User: The target is a nuclear transport factor 2 family protein from Tamlana.

Target sequence: MNKLIENISDINDLILQGKILEAFDLYYDDNVVIQENNKEGCLGKSENRKQIKRFVEAITEFRSAKPLHVTIGERITMVEWQFDLLHKTRGALNIKKVIVQEWRNNKIIGERQYFGA

Starting minibinder: SELEKIAKFLERGYETYKSWVKDPEKNPKIKEGIKSFKEFLKNLRKDLKEDPEKVIKEMNELIEMFKAVGDEDSQYMANIIEAAAKKLASLLAQ

A model of the two together, with the target as the first chain:
Amino acid sequence: MNKLIENISDINDLILQGKILEAFDLYYDDNVVIQENNKEGCLGKSENRKQIKRFVEAITEFRSAKPLHVTIGERITMVEWQFDLLHKTRGALNIKKVIVQEWRNNKIIGERQYFGA
Amino acid sequence: SELEKIAKFLERGYETYKSWVKDPEKNPKIKEGIKSFKEFLKNLRKDLKEDPEKVIKEMNELIEMFKAVGDEDSQYMANIIEAAAKKLASLLAQ
């Protein structure tokens, strides 16, 4: 429990600084599966990193990121995020999403992201 | 290739699972699961190319085997195999 609190606090602090790839590299398992809504999951750290890097590189302005609610269970964390971003081809993005993360051995082994259309 | 990515994902997931299991001989279901998965890996790349429907059937059997162990580590292994099976099924539907 105490280690999980430290880890989720650190990853959230990195995200607030815009250090998304650094947070990913430090805390995600090599075999992580990340799933958005009902889409099939993206398998493994390498493939997920490529997708995250493409998204991060398209951000022209990181206006704000706010962790509105943080819930910490035994091996699951849930963070409600609000992002205000400017994307080079999609324009202004106001994103509210819940990120559910499953932890084991101080790494995120699974992540589900829930957000509206 | 997409099939090679599936094979590597399964192999890395197995290595992670194996690193968590400190004494598999103390749990017969874990010992059997490890034995069965190793056998599955021996022919995996060949079978993915030649008979991917056979691979899906084997994955479904392995998923149930690891679920039956009942612990969180074996459930992780079942989840890894299930994610790979869904990806393979999606590729076959294209």
């Amino acid at each position: 429990m105490n280690k999980l609190i430290e880890n989720i606090s650190d990853i959230n602090d990195l995200i607030l600084q815009g250090k998304i790839l650094e947070a990913f590299d430090l805390y995600y398992d090599d075999n992580v599966v990340i799933q958005e809504n009902n889409k099939e999951g993206c398998l493994g750290k390498s493939e997920n990193r490529k997708q995250i890097k493409r998204f991060v590189e398209a951000i022209t302005e990181f206006r704000s990121a706010k962790p509105l609610h943080v819930t910490i269970g035994e091996r699951i964390t849930m963070v409600e995020w609000q992002f205000d971003l400017l994307h080079k081809t999609r324009g202004a993005l106001n994103i509210k999403k819940v990120i559910v993360q499953e932890w084991r051995n101080n790494k995120i082994i699974g992540e589900r992201q829930y957000f509206g259309a | 290739s997409e099939l090679e990515k599936i094979a590597k994902f399964l192999e890395r997931g197995y290595e992670t699972y194996k690193s968590w299991v400190k004494d598999p001989e103390k749990n017969p279901k874990i010992k059997e699961g490890i034995k069965s998965f190793k056998e599955f890996l021996k022919n995996l790349r060949k079978d993915l190319k030649e008979d991917p429907e056979k691979v899906i059937k084997e994955m479904n059997e392995l998923i149930e085997m690891f679920k039956a162990v009942g612990d969180e580590d074996s459930q992780y292994m079942a989840n890894i195999i299930e994610a790979a099976a869904k990806k393979l099924a999606s590729l076959l539907a294209q």

All structures and binding effects here are computed predictions, not measurements.

Does the binder's E72D/I80V/K87R variant bind less or more avidly than the starting design?

Model: About equally avidly, by prediction. The shorter D72 keeps a salt bridge to target R75 but loses the one to R104. V80, like isoleucine, only grazes target N31, and R87 preserves lysine's contacts with target E40 and L43. The starting design remains the current lead.

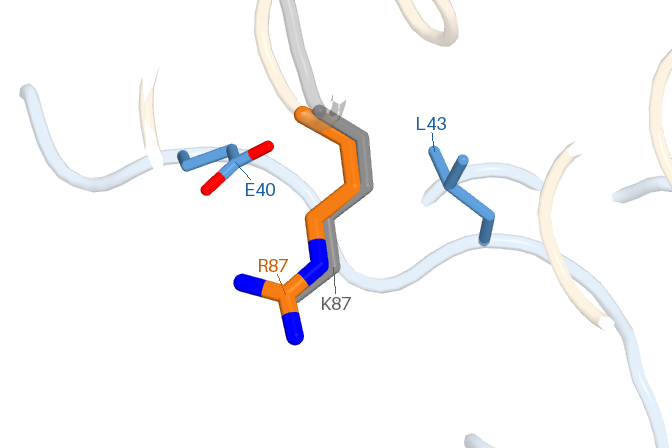
K87R beside target E40 and L43, with the old side chain gray, the new one orange and target residues blue. Each close-up shows one of several predicted models, with close polar atoms joined by dashes; the text follows the consensus of the predictions, so the two can differ.

User: Would A83Y help or hurt the interaction?

Model: It is predicted to help. On binder helix 4, alanine touches only target V33. Tyrosine's ring also reaches target L43, and the residue hydrogen-bonds to Q35, which seems to suit a hydrophobic patch with a polar edge. A83Y joins the current lead.

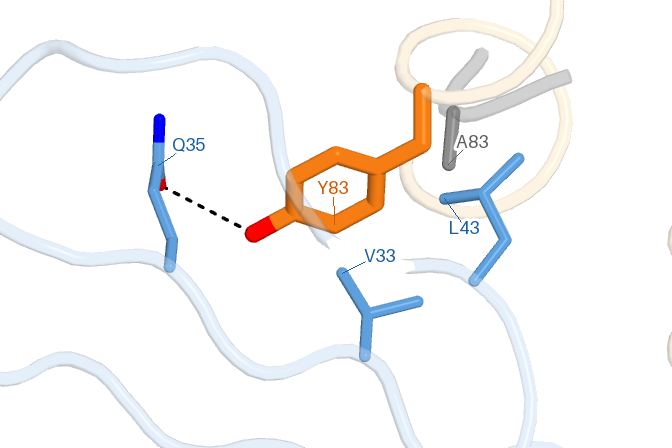
A83Y with target V33, Q35 and L43.

User: Is binding preserved, improved or reduced following F9T/R12Y/Y83L?

Model: Predicted binding is greatly reduced. In the current lead, F9 and R12 on helix 1 hydrogen-bond to target N31, while F9 and Y83 cover target V33 and L43. The variant has no reliable pose. Losing both rings may uncover that patch, but no single substitution can be blamed.

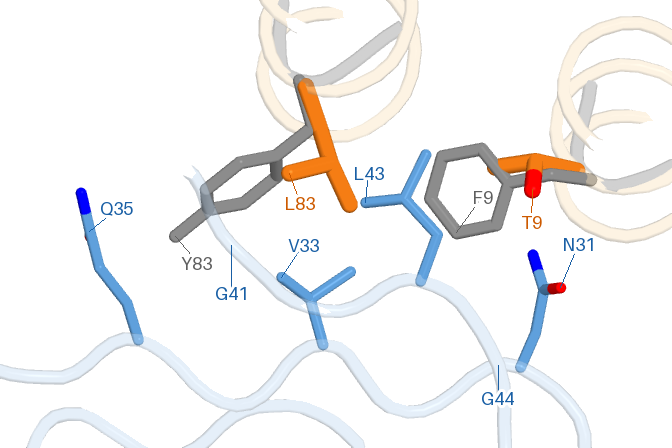
Y83L and F9T laid onto the earlier pose, near target N31, V33, Q35 and L43.

User: Gain, loss or no change from D47E/Y83L/S90E?

Model: A large predicted loss, with no dependable placement. Binder D47, on helix 2, has no stable target contact to lose, whereas S90 hydrogen-bonds to target E40. Leucine cannot reproduce Y83's hydrogen bond to target Q35, making it a suspect, though it is not isolated here.

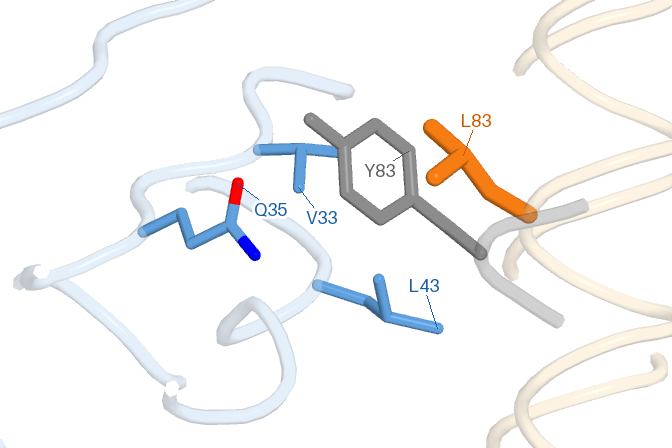
Y83L with target V33, Q35 and L43.

User: Does Y76F leave binding unchanged?

Model: No, predicted binding goes down. Without its hydroxyl, this helix 4 ring moves from target I109 to N31. Binder F9 and R12 lose their hydrogen bonds to that asparagine, although G13 gains one. The shift apparently unsettles helix 1's contacts.

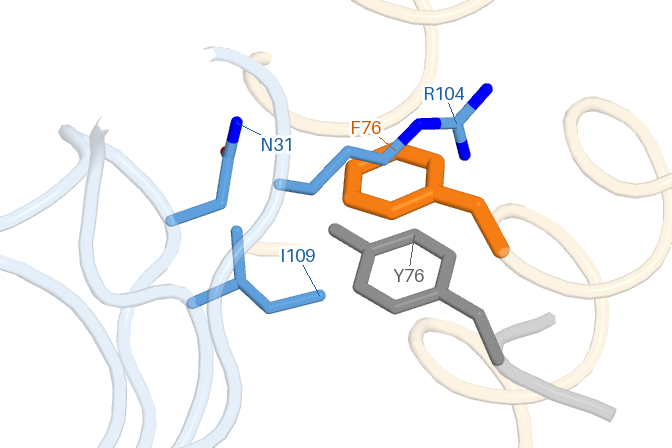
Y76F with target N31, R104 and I109.

User: Does the Y83V variant bind less or more avidly than the current lead?

Model: Far less avidly, by prediction, and no convincing pose emerges. Valine is probably too short to span target V33 and L43, and its side chain cannot hydrogen-bond to Q35. Hydrophobicity alone seems insufficient here.

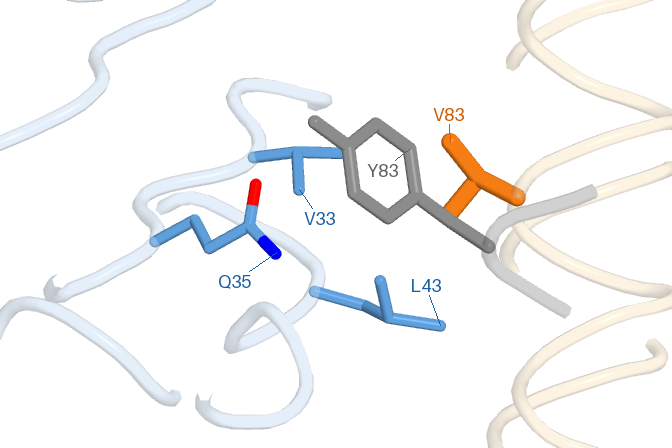
Y83V with target V33, Q35 and L43.

User: Would F9I/D73E/A84S help or hurt?

Model: It is predicted to hurt badly. The substitutions remove the ring lying against target N31, V33 and L43, lengthen the acid paired with target R104, and add a hydroxyl near L43. The resulting pose is uncertain, and their effects cannot be separated.

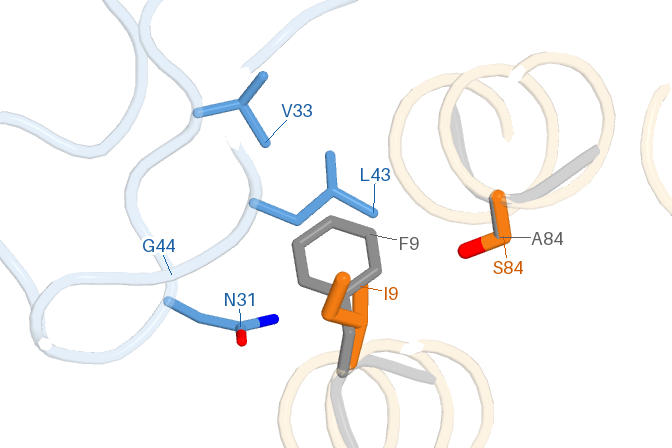
F9I and A84S laid onto the earlier pose, near target N31, V33, L43 and G44.

User: Is binding preserved, improved or reduced following G13R?

Model: Sharply reduced in the prediction, with no settled pose. G13, on helix 1, just brushes target N31. Glycine may allow a close approach that bulky arginine obstructs.

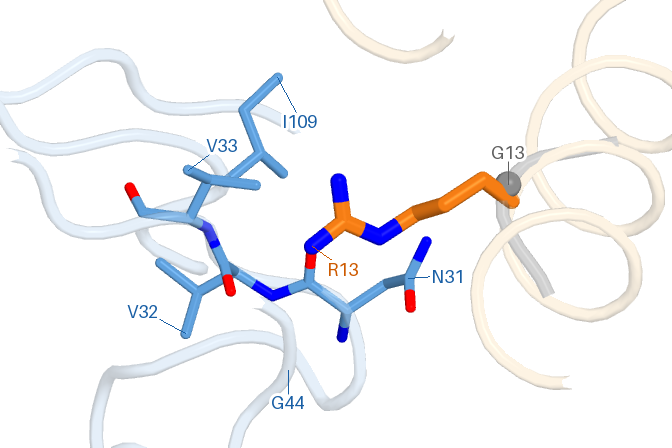
G13R laid onto the earlier pose, near target N31, V32, V33, G44 and I109.

User: Gain, loss or no change from K87M?

Model: A large computed loss. K87, on helix 4, rests against target L43 and forms a salt bridge with E40, while the variant cannot be placed reliably. Methionine has similar reach but is neutral, suggesting that the charge matters.

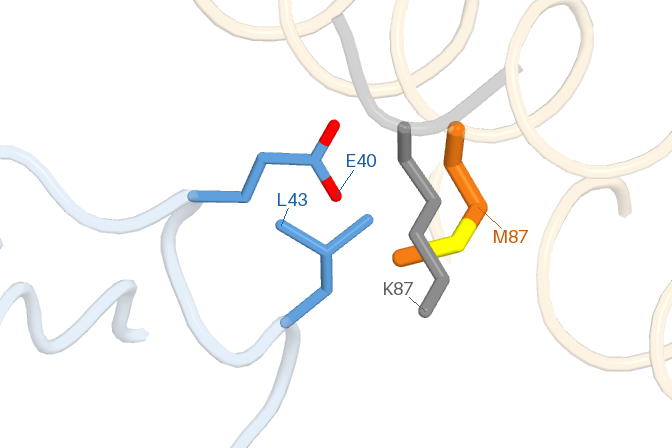
K87M with target E40 and L43.

User: Does I80N leave binding unchanged?

Model: No, predicted binding goes up. Either residue at this helix 4 position only skims target N31, so its own contacts do not explain the gain. Elsewhere, binder W20 reaches target N105, binder E72 pairs with target R104, and binder Y76 hydrogen-bonds to target D29, although R12 loses some packing. I80N joins A83Y in the current lead.

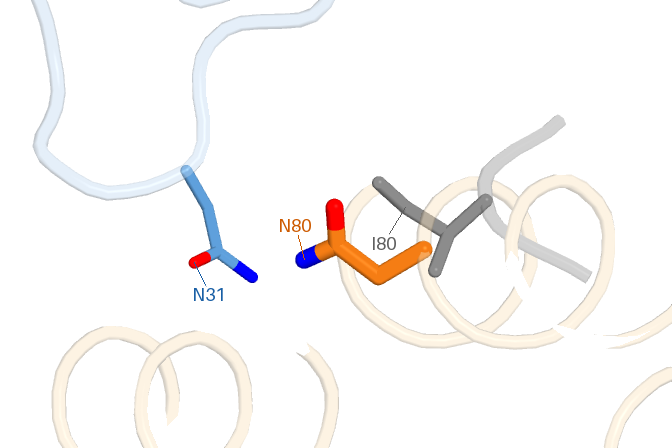
I80N beside target N31.

User: Does the R12Y variant bind less or more avidly than the current lead?

Model: Much less avidly, as modelled. R12 hydrogen-bonds to target N31, whereas the variant finds no trustworthy pose. A rigid ring may be unable to reproduce the bond made by flexible arginine.

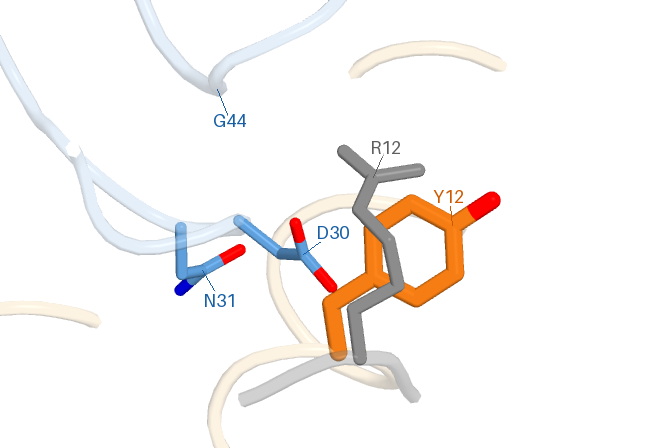
R12Y with target D30, N31 and G44.

User: Would F9E/W20H/N80D help or hurt?

Model: It is expected to hurt greatly, leaving the pose unresolved. F9E puts a charge at the target's hydrophobic V33 and L43, W20H shrinks the helix 1 ring lying against target R104 and N105, and N80D adds an acid near target N31. Any of these could contribute.

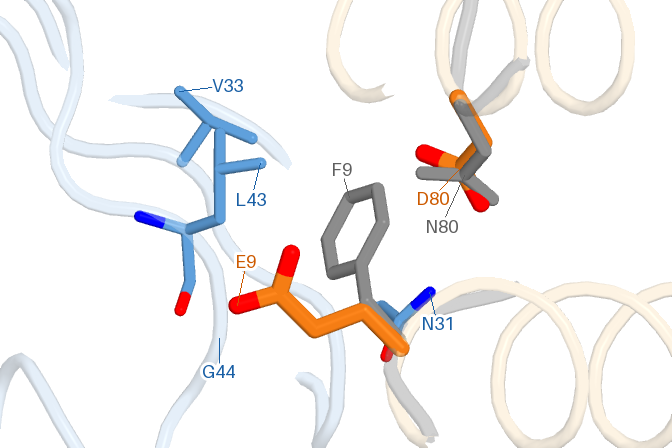
F9E and N80D laid onto the earlier pose, near target N31, V33, L43 and G44.

User: Is binding preserved, improved or reduced following Y76P?

Model: Reduced, by prediction. Proline still touches target I109 but gives up tyrosine's hydrogen bond to D29, and binder R12 loses its bond to target N31. Proline may also distort helix 4, and new packing along helix 1 apparently does not compensate.

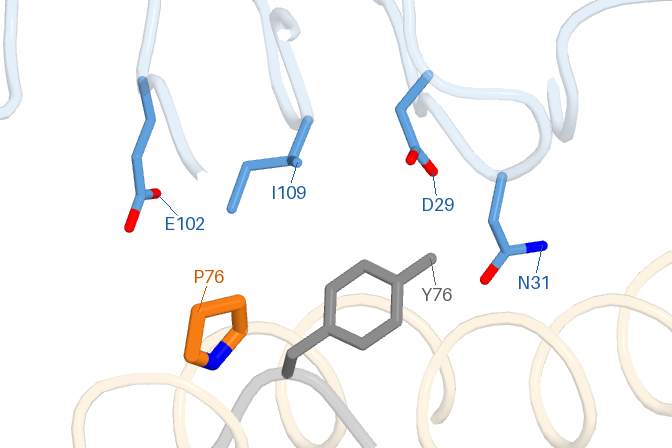
Y76P with target D29, N31, E102 and I109.

User: Gain, loss or no change from D73E?

Model: A large predicted loss. This helix 4 acid keeps its salt bridge to target R104, but binder W20 loses target N105 and binder Y76 loses target D29. Accommodating one extra methylene may push the neighboring contacts out of alignment.

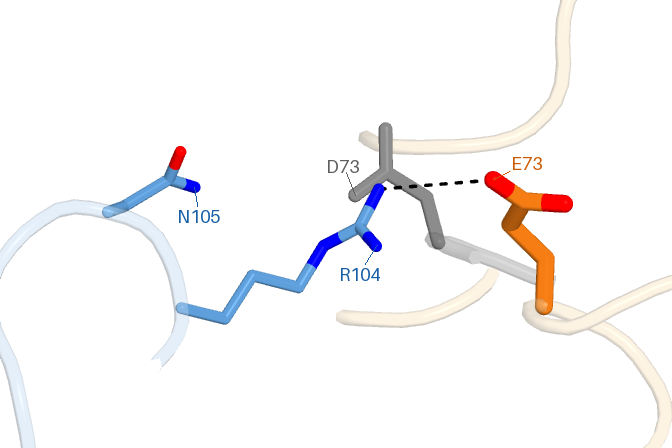
D73E with target R104 and N105.

User: Does E72Q/Y76H/S90R leave binding unchanged?

Model: No, computed binding goes up. Q72 replaces salt bridges to target R75 and R104 with a hydrogen bond to R75, while binder D73 gains a salt bridge to that same arginine. H76 stays against target I109 and hydrogen-bonds to E102 instead of D29. R90 forms a salt bridge with target E40, which serine hardly reaches in the preceding lead.

Binder Y83 also recovers its hydrogen bond to target Q35, while losing L43. Better polar pairing along helix 4 plausibly explains the gain, but no substitution earns individual credit. All three enter the current lead.

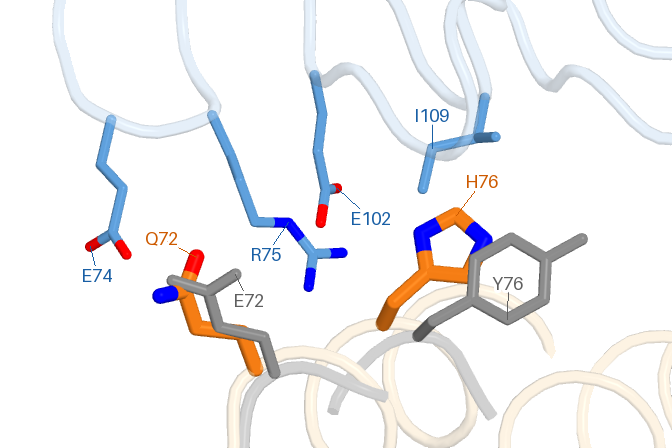
Y76H and E72Q near target E74, R75, E102 and I109, with the old binder laid onto the new pose.

User: Does the K8D variant bind less or more avidly than the current lead?

Model: Far less avidly in the prediction, with no credible pose. K8, on helix 1, has no persistent target partner, so contacts do not explain this. Aspartate might weaken the helix or be repelled by the target's acidic residues.

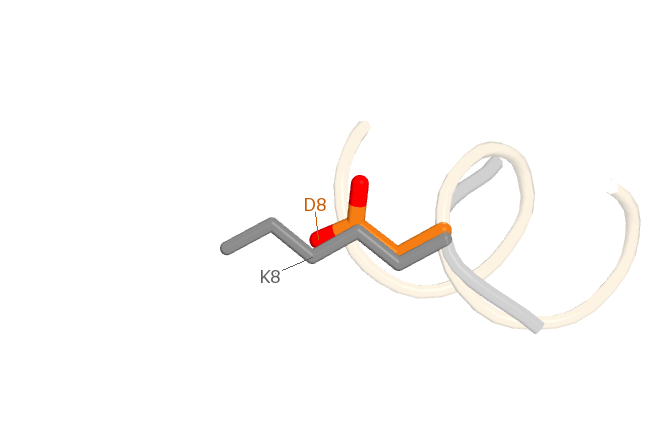
K8D laid onto the earlier pose, with no target residue close enough to draw.

User: Which design is best overall?

Model: The one carrying E72Q/Y76H/I80N/A83Y/S90R. It is predicted to bind far better than the start, and its interface is modelled with confidence.

Final sequence: SELEKIAKFLERGYETYKSWVKDPEKNPKIKEGIKSFKEFLKNLRKDLKEDPEKVIKEMNELIEMFKAVGDQDSQHMANNIEYAAKKLARLLAQ

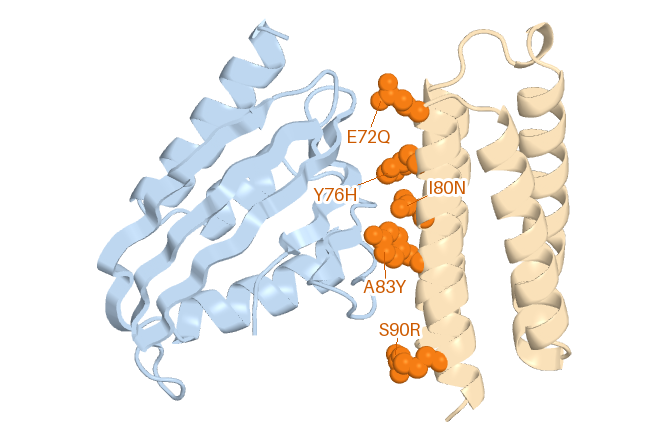
The final complex, with the target pale blue, the binder pale orange and side chains that differ from the start as orange spheres.

User: What does this target want from a binder?

Model: The predictions favor helices 1 and 4 covering the target's V33 and L43 with aromatic rings, surrounded by matched polar groups. Binder position 83 prefers tyrosine, which also bonds to target Q35. Binder F9 looks important, although it is only replaced alongside other residues. Near target N31, the binder does best with arginine at 12, glycine at 13 and asparagine at 80.

Around that center, the favored binder offers K5 to target E47, and K87 and R90 to target E40. Its short acid D73 pairs with target R75 and R104, while its W20 ring lies against target R104 and I109. Position 76 appears to want a ring that can hydrogen-bond, with H76, Q72 and R90 supported only as a set.

The predictions argue against small aliphatic residues at binder position 83, phenylalanine or proline at 76, tyrosine at 12, arginine at 13, a longer acid at 73, neutral methionine at 87 and aspartate at 8.